Side-chain replacements in a minibinder against a carboxymuconolactone decarboxylase-like protein

The binder covers a mostly helical surface in the C-terminal part of its target, a carboxymuconolactone decarboxylase-like domain-containing protein. Aromatic and aliphatic side chains share this surface with some polar and charged ones.

Target sequence: MANKELPEILQAFATKYPQVWEAYNRLGEATAQAGPLDEKTQRLVKLAIAIGAGREGAVHAHARRALKAGITPEELIHVGLLAITTIGWSGAFAAITWIMDVLPKERA

The binder has 88 residues and three helices. Its starting sequence: SDEDDRAFKQFFKRVARILIRLFEIVLREMPLTDQQRAATQRMIALFQRTLAETQAGLLTPDQIRARMKEGLRILMENDMDSVNPFGQ

Co-folded model of the target and the binder:
């Protein structure tokens, strides 16, 4: 059964190529455990990498994961603001809009 | 929910105030072409207007997100990525 937390395209990939998907996830876990950065730092770094790559879906996914891990919306926006002097205004601002796309709402 | 909408709007107001301050720094401190100066002034006006409308209860969260995307278009269309401290 597809993982509902994933974007639709990744759900399709995970369904069609489960062994590749599982191997990729094992690699991700291994990299997360390979060094001394704590989980919060890793979440913020991965968000920053997605921002630097300019990948809307990746920014959405990492922002959602960070929020679930207790990272605040203010901390996520701060990562976006820091990007201004590293990747330029348009890339950083795009990332800020993508972070704001996923800020929490709960339908009753 | 109304509570989630209220929280989003309060958060946006803080972000808008930060953005206004950052663009005011750009306008005052950075070497800008005429195009870049006008775009910076447009960004300040956009966020001042959006902040006031949010405070007045006139915008939904989706309308606020659309205003953020309007800001992005202004930056992309007006060479704002070449704004830097070296003036080149």
């Amino acid at each position: 059964m597809a993982n509902k937390e994933l974007p639709e395209i990744l759900q399709a990939f995970a369904t069609k190529y489960p062994q590749v998907w599982e191997a990729y996830n094992r690699l991700g876990e291994a990299t997360a455990q390979a060094g001394p950065l704590d989980e919060k730092t890793q979440r913020l770094v991965k968000l920053a990498i997605a921002i630097g790559a300019g990948r809307e879906g990746a920014v959405h996914a990492h922002a959602r994961r960070a929020l679930k891990a207790g990272i605040t919306p203010e901390e996520l926006i701060h990562v976006g603001l820091l990007a201004i002097t590293t990747i330029g205004w348009s890339g950083a601002f795009a990332a800020i809009t993508w972070i704001m796309d996923v800020l929490p709402k709960e339908r009753a | 929910s109304d509570e989630d909408d209220r929280a989003f709007k309060q958060f946006f107001k803080r972000v808008a105030r930060i953005l206004i301050r950052l663009f005011e720094i750009v306008l005052r401190e950075m070497p800008l072409t005429d195009q870049q100066r006008a775009a910076t002034q447009r960004m300040i006006a956009l966020f001042q207007r959006t902040l006031a409308e949010t405070q007045a209860g006139l915008l939904t969260p989706d309308q606020i997100r659309a205003r953020m995307k309007e800001g992005l278009r202004i930056l992309m269309e007006n060479d704002m990525d070449s704004v830097n401290p070296f003036g080149q």

All structures and outcomes here are computed rather than measured, so experiments might tell a different story. Each variant is built from and compared with the reference, the best design so far, beginning with the starting sequence.

1. What does F11L, in the binder's first helix, do? Prediction: it is expected to enhance affinity. Binder Phe11 lies against target Pro73, Glu74, Ile77, Met100 and Leu103. Leucine keeps Pro73, Glu74 and Ile77 but gives up the others, while binder Ile18 gains contact with target Leu81. The smaller side chain may let the helix settle more comfortably along the surface. F11L is carried forward.

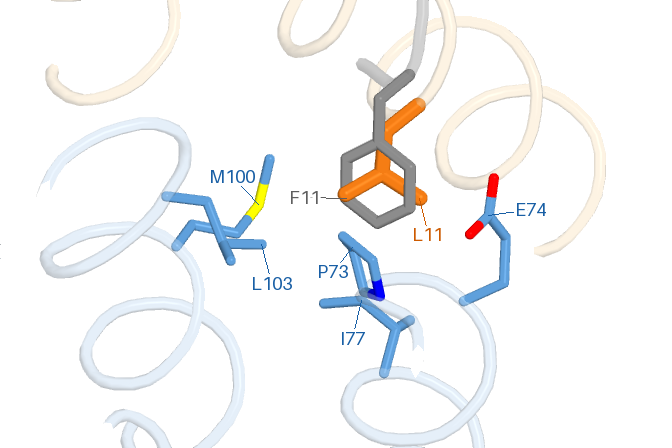
F11L, with the old side chain in gray, the new one in orange, and target Pro73, Glu74, Ile77, Met100 and Leu103 in blue. Only one of the repeated predictions is pictured each time, with dashes for its possible hydrogen bonds; the discussion ignores those that don't recur across predictions.

2. What follows from L11I in the first helix, with M68L and L75F in the third? Prediction: a loss of affinity. Binder Ile11 trades target Glu74 and Ile77 for Met100 and Leu103. Binder positions 68 and 75 both lose target Phe93, and position 68 also loses target Thr97. New contacts elsewhere apparently do not compensate for the thinner packing, though no single replacement can be blamed. The reference stands.

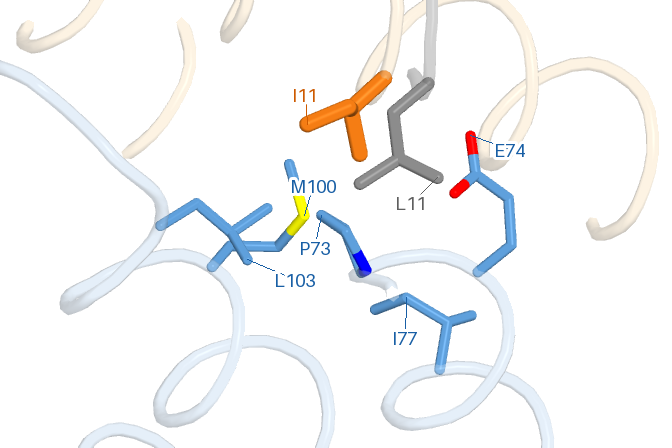
L11I beside target Pro73, Glu74, Ile77, Met100 and Leu103.

3. How do V15I and L19F, a turn apart in the first helix, fare? Prediction: together they are expected to enhance affinity. Binder Ile15 keeps target Ile77 and adds Met100. Where binder Leu19 meets only target Phe93, phenylalanine also reaches target Leu81, Trp89 and Ile96. Fuller coverage of this hydrophobic surface probably outweighs the lost salt bridge between binder Arg14 and target Glu74. The two effects cannot be separated, and both replacements join the reference.

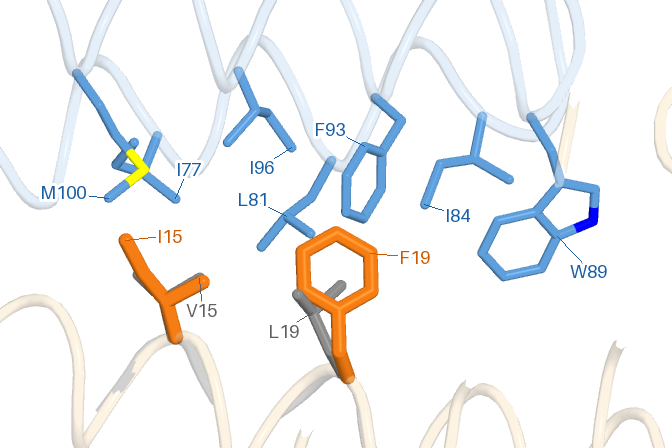
V15I and L19F among target Ile77, Leu81, Trp89, Phe93, Ile96 and Met100.

4. What about A7E, early in the first helix? Prediction: affinity is essentially unchanged. Binder Ala7 has no steady partner, whereas glutamate forms a salt bridge with target Arg107, and binder Phe8 gains target Leu103. Pairing charges means displacing some of the water around them, which may cancel the benefit. The variant is not adopted.

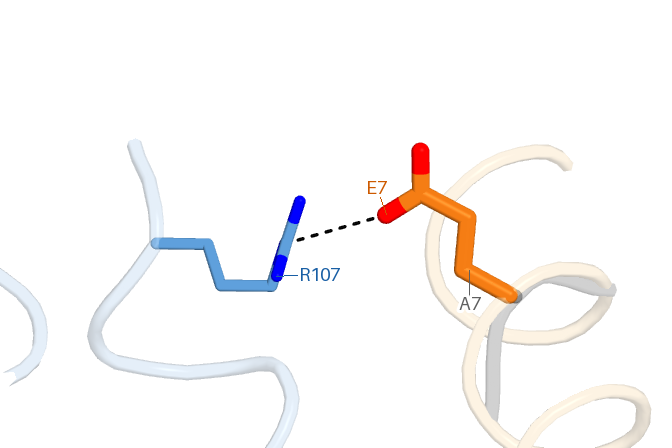
A7E and target Arg107.

5. What happens with R14Q in the first helix, G71R in the third and G87A in the tail? Prediction: no appreciable change in affinity. Binder position 14 only grazes target Glu74 either way, and position 87 still has no stable contact. Binder Arg71 rests against target Phe93, which glycine hardly reaches. Among other changes, binder Lys69 forms a salt bridge with target Asp101, while binder Ile15 loses target Met100. These shifts may offset one another, and the reference is kept.

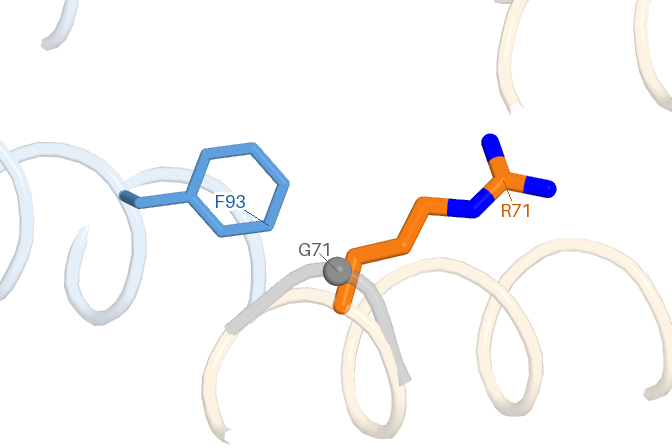
G71R next to target Phe93.

6. How does the binder respond to F23W in the first helix and D81T in the C-terminal loop? Prediction: affinity stays about level. Either ring at binder position 23 lies against target Trp89. Binder Asp81 hydrogen-bonds to the backbone of target Trp89 and Ser90 and to the serine side chain, whereas threonine merely brushes Ser90. Gains elsewhere, including the restored salt bridge from binder Arg14 to target Glu74, may mask the cost of those bonds. Neither replacement is retained.

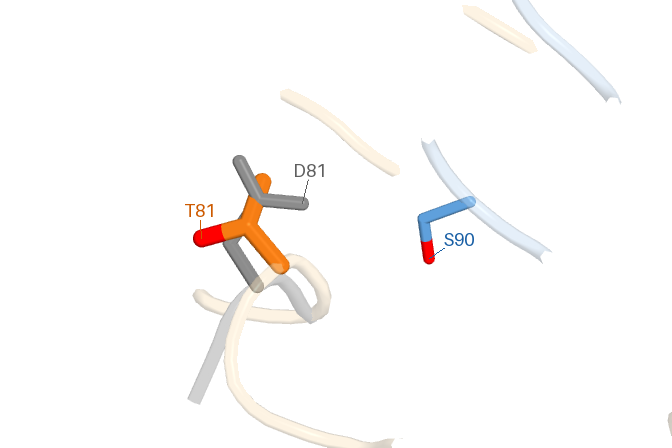
D81T near target Ser90, with the old binder laid onto the new pose.

7. What is the effect of F8L, in the first helix? Prediction: it is expected to reduce affinity. Binder Phe8 sits against target Met100, but leucine only skims Met100, Leu103 and Pro104. Aromatic rings pair well with methionine, and leucine probably lacks the reach and flat face to substitute. Phe8 stays in the binder.

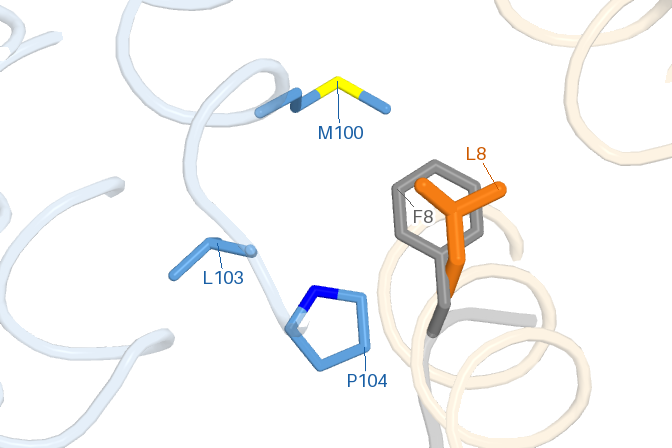
F8L with target Met100, Leu103 and Pro104.

8. What does L75W do in the third helix? Prediction: a large loss of affinity. Binder Leu75 contacts target Trp89 and Phe93; tryptophan keeps both and adds packing and a hydrogen bond with target Ser90. Nearby, however, binder Met68 loses target Phe93, binder Leu72 loses target Ser90, and binder Asp81 loses its bond to the target Trp89 backbone. The bulky indole seems to gain its contacts at its neighbours' expense. Leucine is retained.

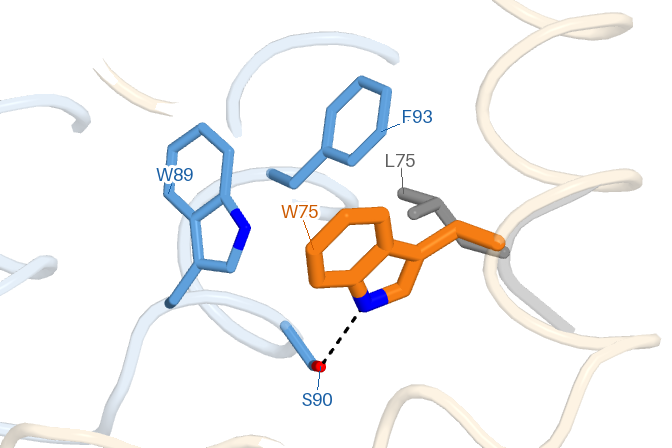
L75W with target Trp89, Ser90 and Phe93, the old binder superimposed on the new pose.

9. What if A7E, F8L and E24R are combined in the first helix? Prediction: the set is expected to reduce affinity. Binder Glu7 again pairs with target Arg107, and binder Arg14 with target Glu74, while binder position 24 has no lasting contact before or after. Binder Leu8 scarcely reaches target Met100. The result resembles F8L alone, suggesting that these salt bridges cannot replace the ring's packing. The reference is unchanged.

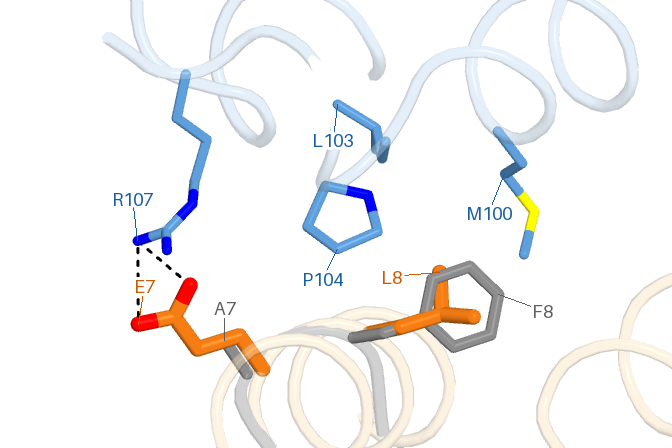
F8L and A7E with target Met100, Leu103, Pro104 and Arg107.

10. And the first-helix neighbours L22M and F23Y? Prediction: a loss of affinity. Binder Met22 engages target Ile84 and Trp89 more fully than leucine does, but binder Tyr23 keeps little of phenylalanine's contact with Trp89. Despite some gains earlier in the helix, binder Phe19, Leu72 and Leu75 lose target Leu81, Ser90 and Trp89, respectively. Disturbed packing around the target tryptophan is a plausible cause, and either replacement could be responsible. Both are set aside.

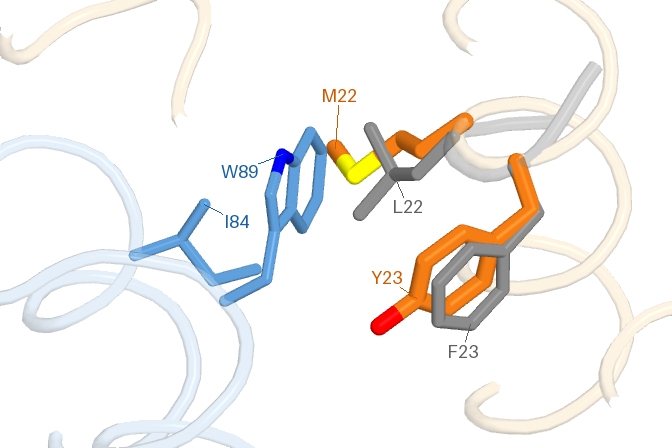
L22M and F23Y beside target Ile84 and Trp89, with the old binder overlaid on the new pose.

11. What comes of A7E, T54A and G71Q, one in each helix? Prediction: a gain in affinity. Binder Glu7 bridges to target Arg107, and binder Gln71 lies against target Phe93, which glycine only grazes. Binder position 54 has no steady target contact in either form. Binder Phe8, Leu11 and Phe19 add target Leu103, Met100 and Ile84, respectively, although binder Met43 loses target Phe93 and binder Leu75 loses target Trp89. Since A7E alone is neutral, the gain presumably needs one or both of its companions. All three enter the reference.

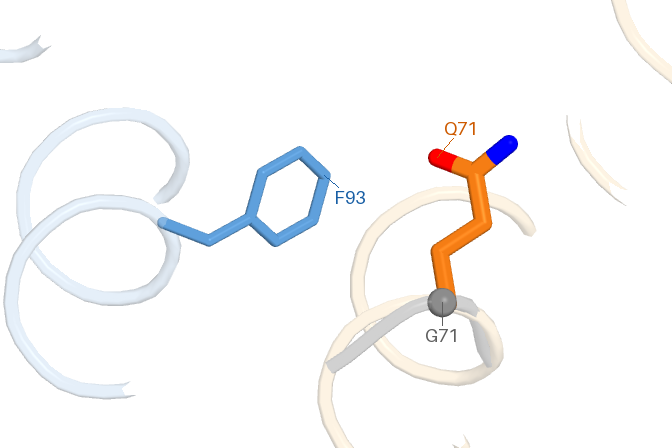
G71Q next to target Phe93.

12. Where do E7Q, F8M and I18Y, all in the first helix, lead? Prediction: they are expected to reduce affinity sharply. Uncharged binder Gln7 cannot keep the salt bridge to target Arg107, and binder Met8 retains target Leu103 but loses Met100. Binder Tyr18 meets target Leu81, as isoleucine does, while binder Leu11 exchanges target Ile77 for Pro73. Removing the ring at binder position 8 is a likely contributor, given F8L, but is not isolated here. The reference holds.

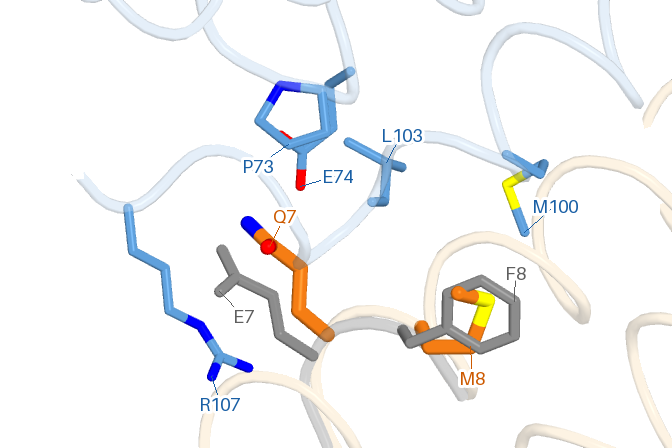
F8M and E7Q with target Pro73, Glu74, Met100, Leu103 and Arg107.

13. What about F19E in the first helix, L72I in the third and F86H in the tail? Prediction: a large loss of affinity. Binder Phe19 spans target Leu81, Ile84, Trp89, Phe93 and Ile96, of which glutamate keeps only Phe93. Binder Ile72 loses target Ser90, and binder His86 retains just a light touch on target Thr85. A charge among hydrophobic side chains is usually costly, making F19E the leading suspect, though the others may contribute. None is kept.

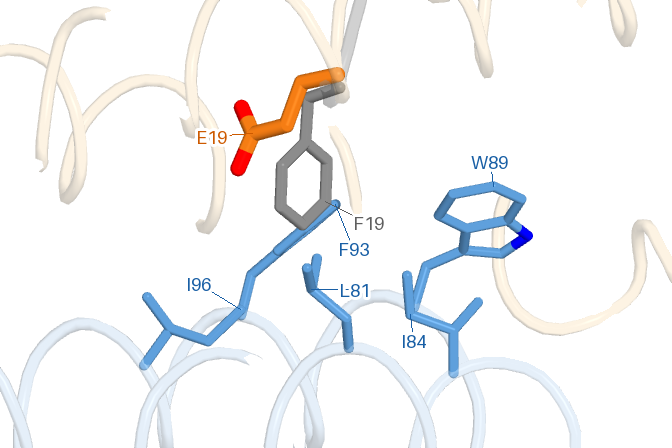
F19E among target Leu81, Ile84, Trp89, Phe93 and Ile96.

14. How do F8M and V26W in the first helix fare with L75V in the third? Prediction: affinity is expected to fall steeply. Binder Met8 again lacks target Met100. Binder Trp26 contacts target Trp89, as valine does, and binder Val75 adds target Trp89 and Ser90 to Phe93. Meanwhile binder Leu11, Phe19 and Leu22 lose target Met100, Ile84 and Trp89, respectively. The first helix may be less well seated, though the blame cannot be divided among the replacements. The variant is dropped.

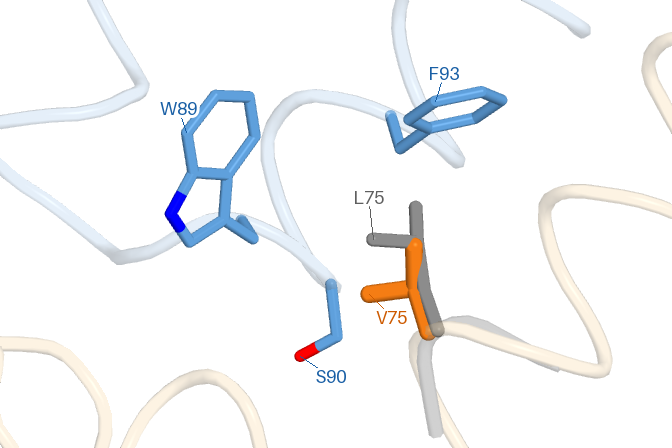
L75V with target Trp89, Ser90 and Phe93.

15. What does the first-helix replacement F8L do in the present reference? Prediction: a large loss of affinity. Binder position 8 leaves target Met100 and Leu103 for Pro104 and Lys105, and the binder shifts on the surface. Some new contacts form, but binder Glu7 loses target Arg107 and binder Leu11 loses target Ile77. Because this replacement comes alone, it suggests that the ring helps to position the helix. Binder Phe8 remains.

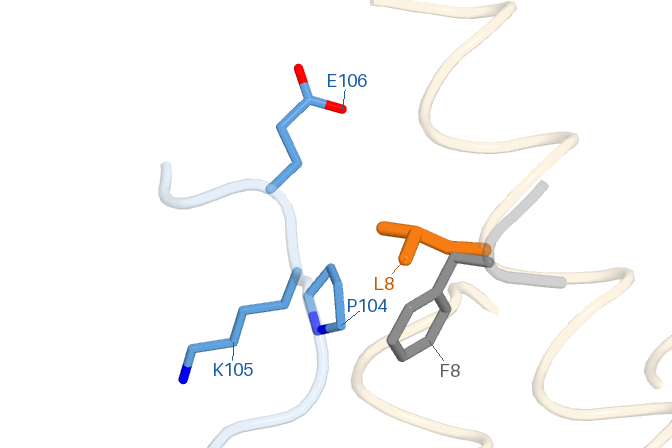
F8L near target Pro104, Lys105 and Glu106, with the old binder laid onto the new pose.

16. What results from R65Q and M76Y in the third helix? Prediction: the pair is expected to reduce affinity greatly. Binder Arg65 hydrogen-bonds to the backbone of target Leu103, whereas the shorter glutamine bonds to that of target Met100. Binder Met76 only brushes target Ser90, but tyrosine presses against Ser90, Phe93 and Ala94. The binder shifts, its Phe8 losing target Met100 and its Leu11 losing target Ile77. Either replacement might drive this movement, which probably costs more than the new packing returns. Neither is adopted.

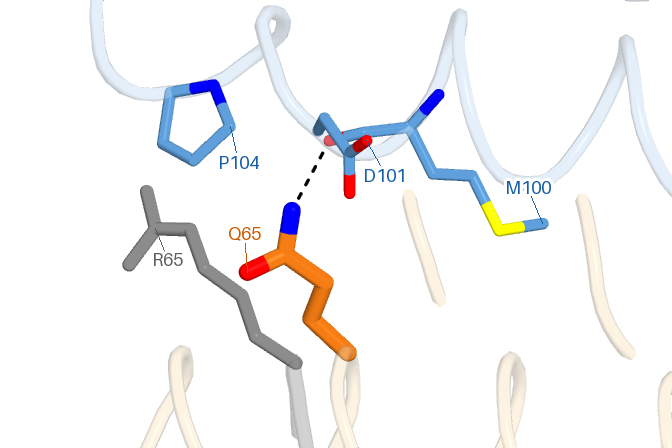
R65Q with target Met100, Asp101 and Pro104, the old binder superimposed on the new pose.

The best design overall is variant 11, which carries A7E, F11L, V15I, L19F, T54A and G71Q. It shows a large predicted gain in affinity over the start, and its interface is modelled with confidence.

Final sequence: SDEDDREFKQLFKRIARIFIRLFEIVLREMPLTDQQRAATQRMIALFQRTLAEAQAGLLTPDQIRARMKEQLRILMENDMDSVNPFGQ

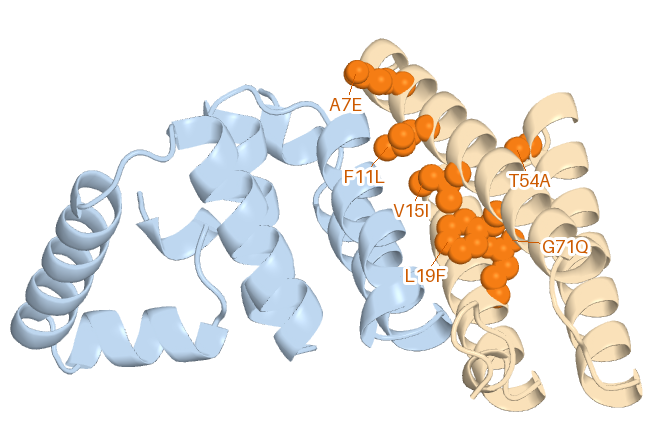
The final complex, with the target in pale blue, the binder in pale orange and the side chains that differ from the start as orange spheres.

What, then, does this target want? The predictions favor a well-fitted hydrophobic face on the binder's first helix. The clearest preferences are phenylalanine at binder position 8, against target Met100 and Leu103, and leucine over phenylalanine at binder position 11, beside target Ile77. Binder Ile15 and Phe19 are favored as a pair, with the ring reaching into the patch around target Trp89 and Phe93.

On the third helix, the favored design surrounds target Phe93 with medium-sized side chains: binder Met68, Gln71, Leu72 and Leu75. Polar links flank this core, from binder Arg65 and Asp81 to the target backbone and from binder Glu7 to target Arg107, though none is shown to raise predicted affinity by itself.

The predictions argue against leucine at binder position 8 and tryptophan at 75. Less directly, they disfavor methionine at 8, a charge at 19, and combinations that shift the binder or loosen its packing around target Trp89 and Phe93. They favor side chains that fit alongside their neighbours over those that simply touch more of the target.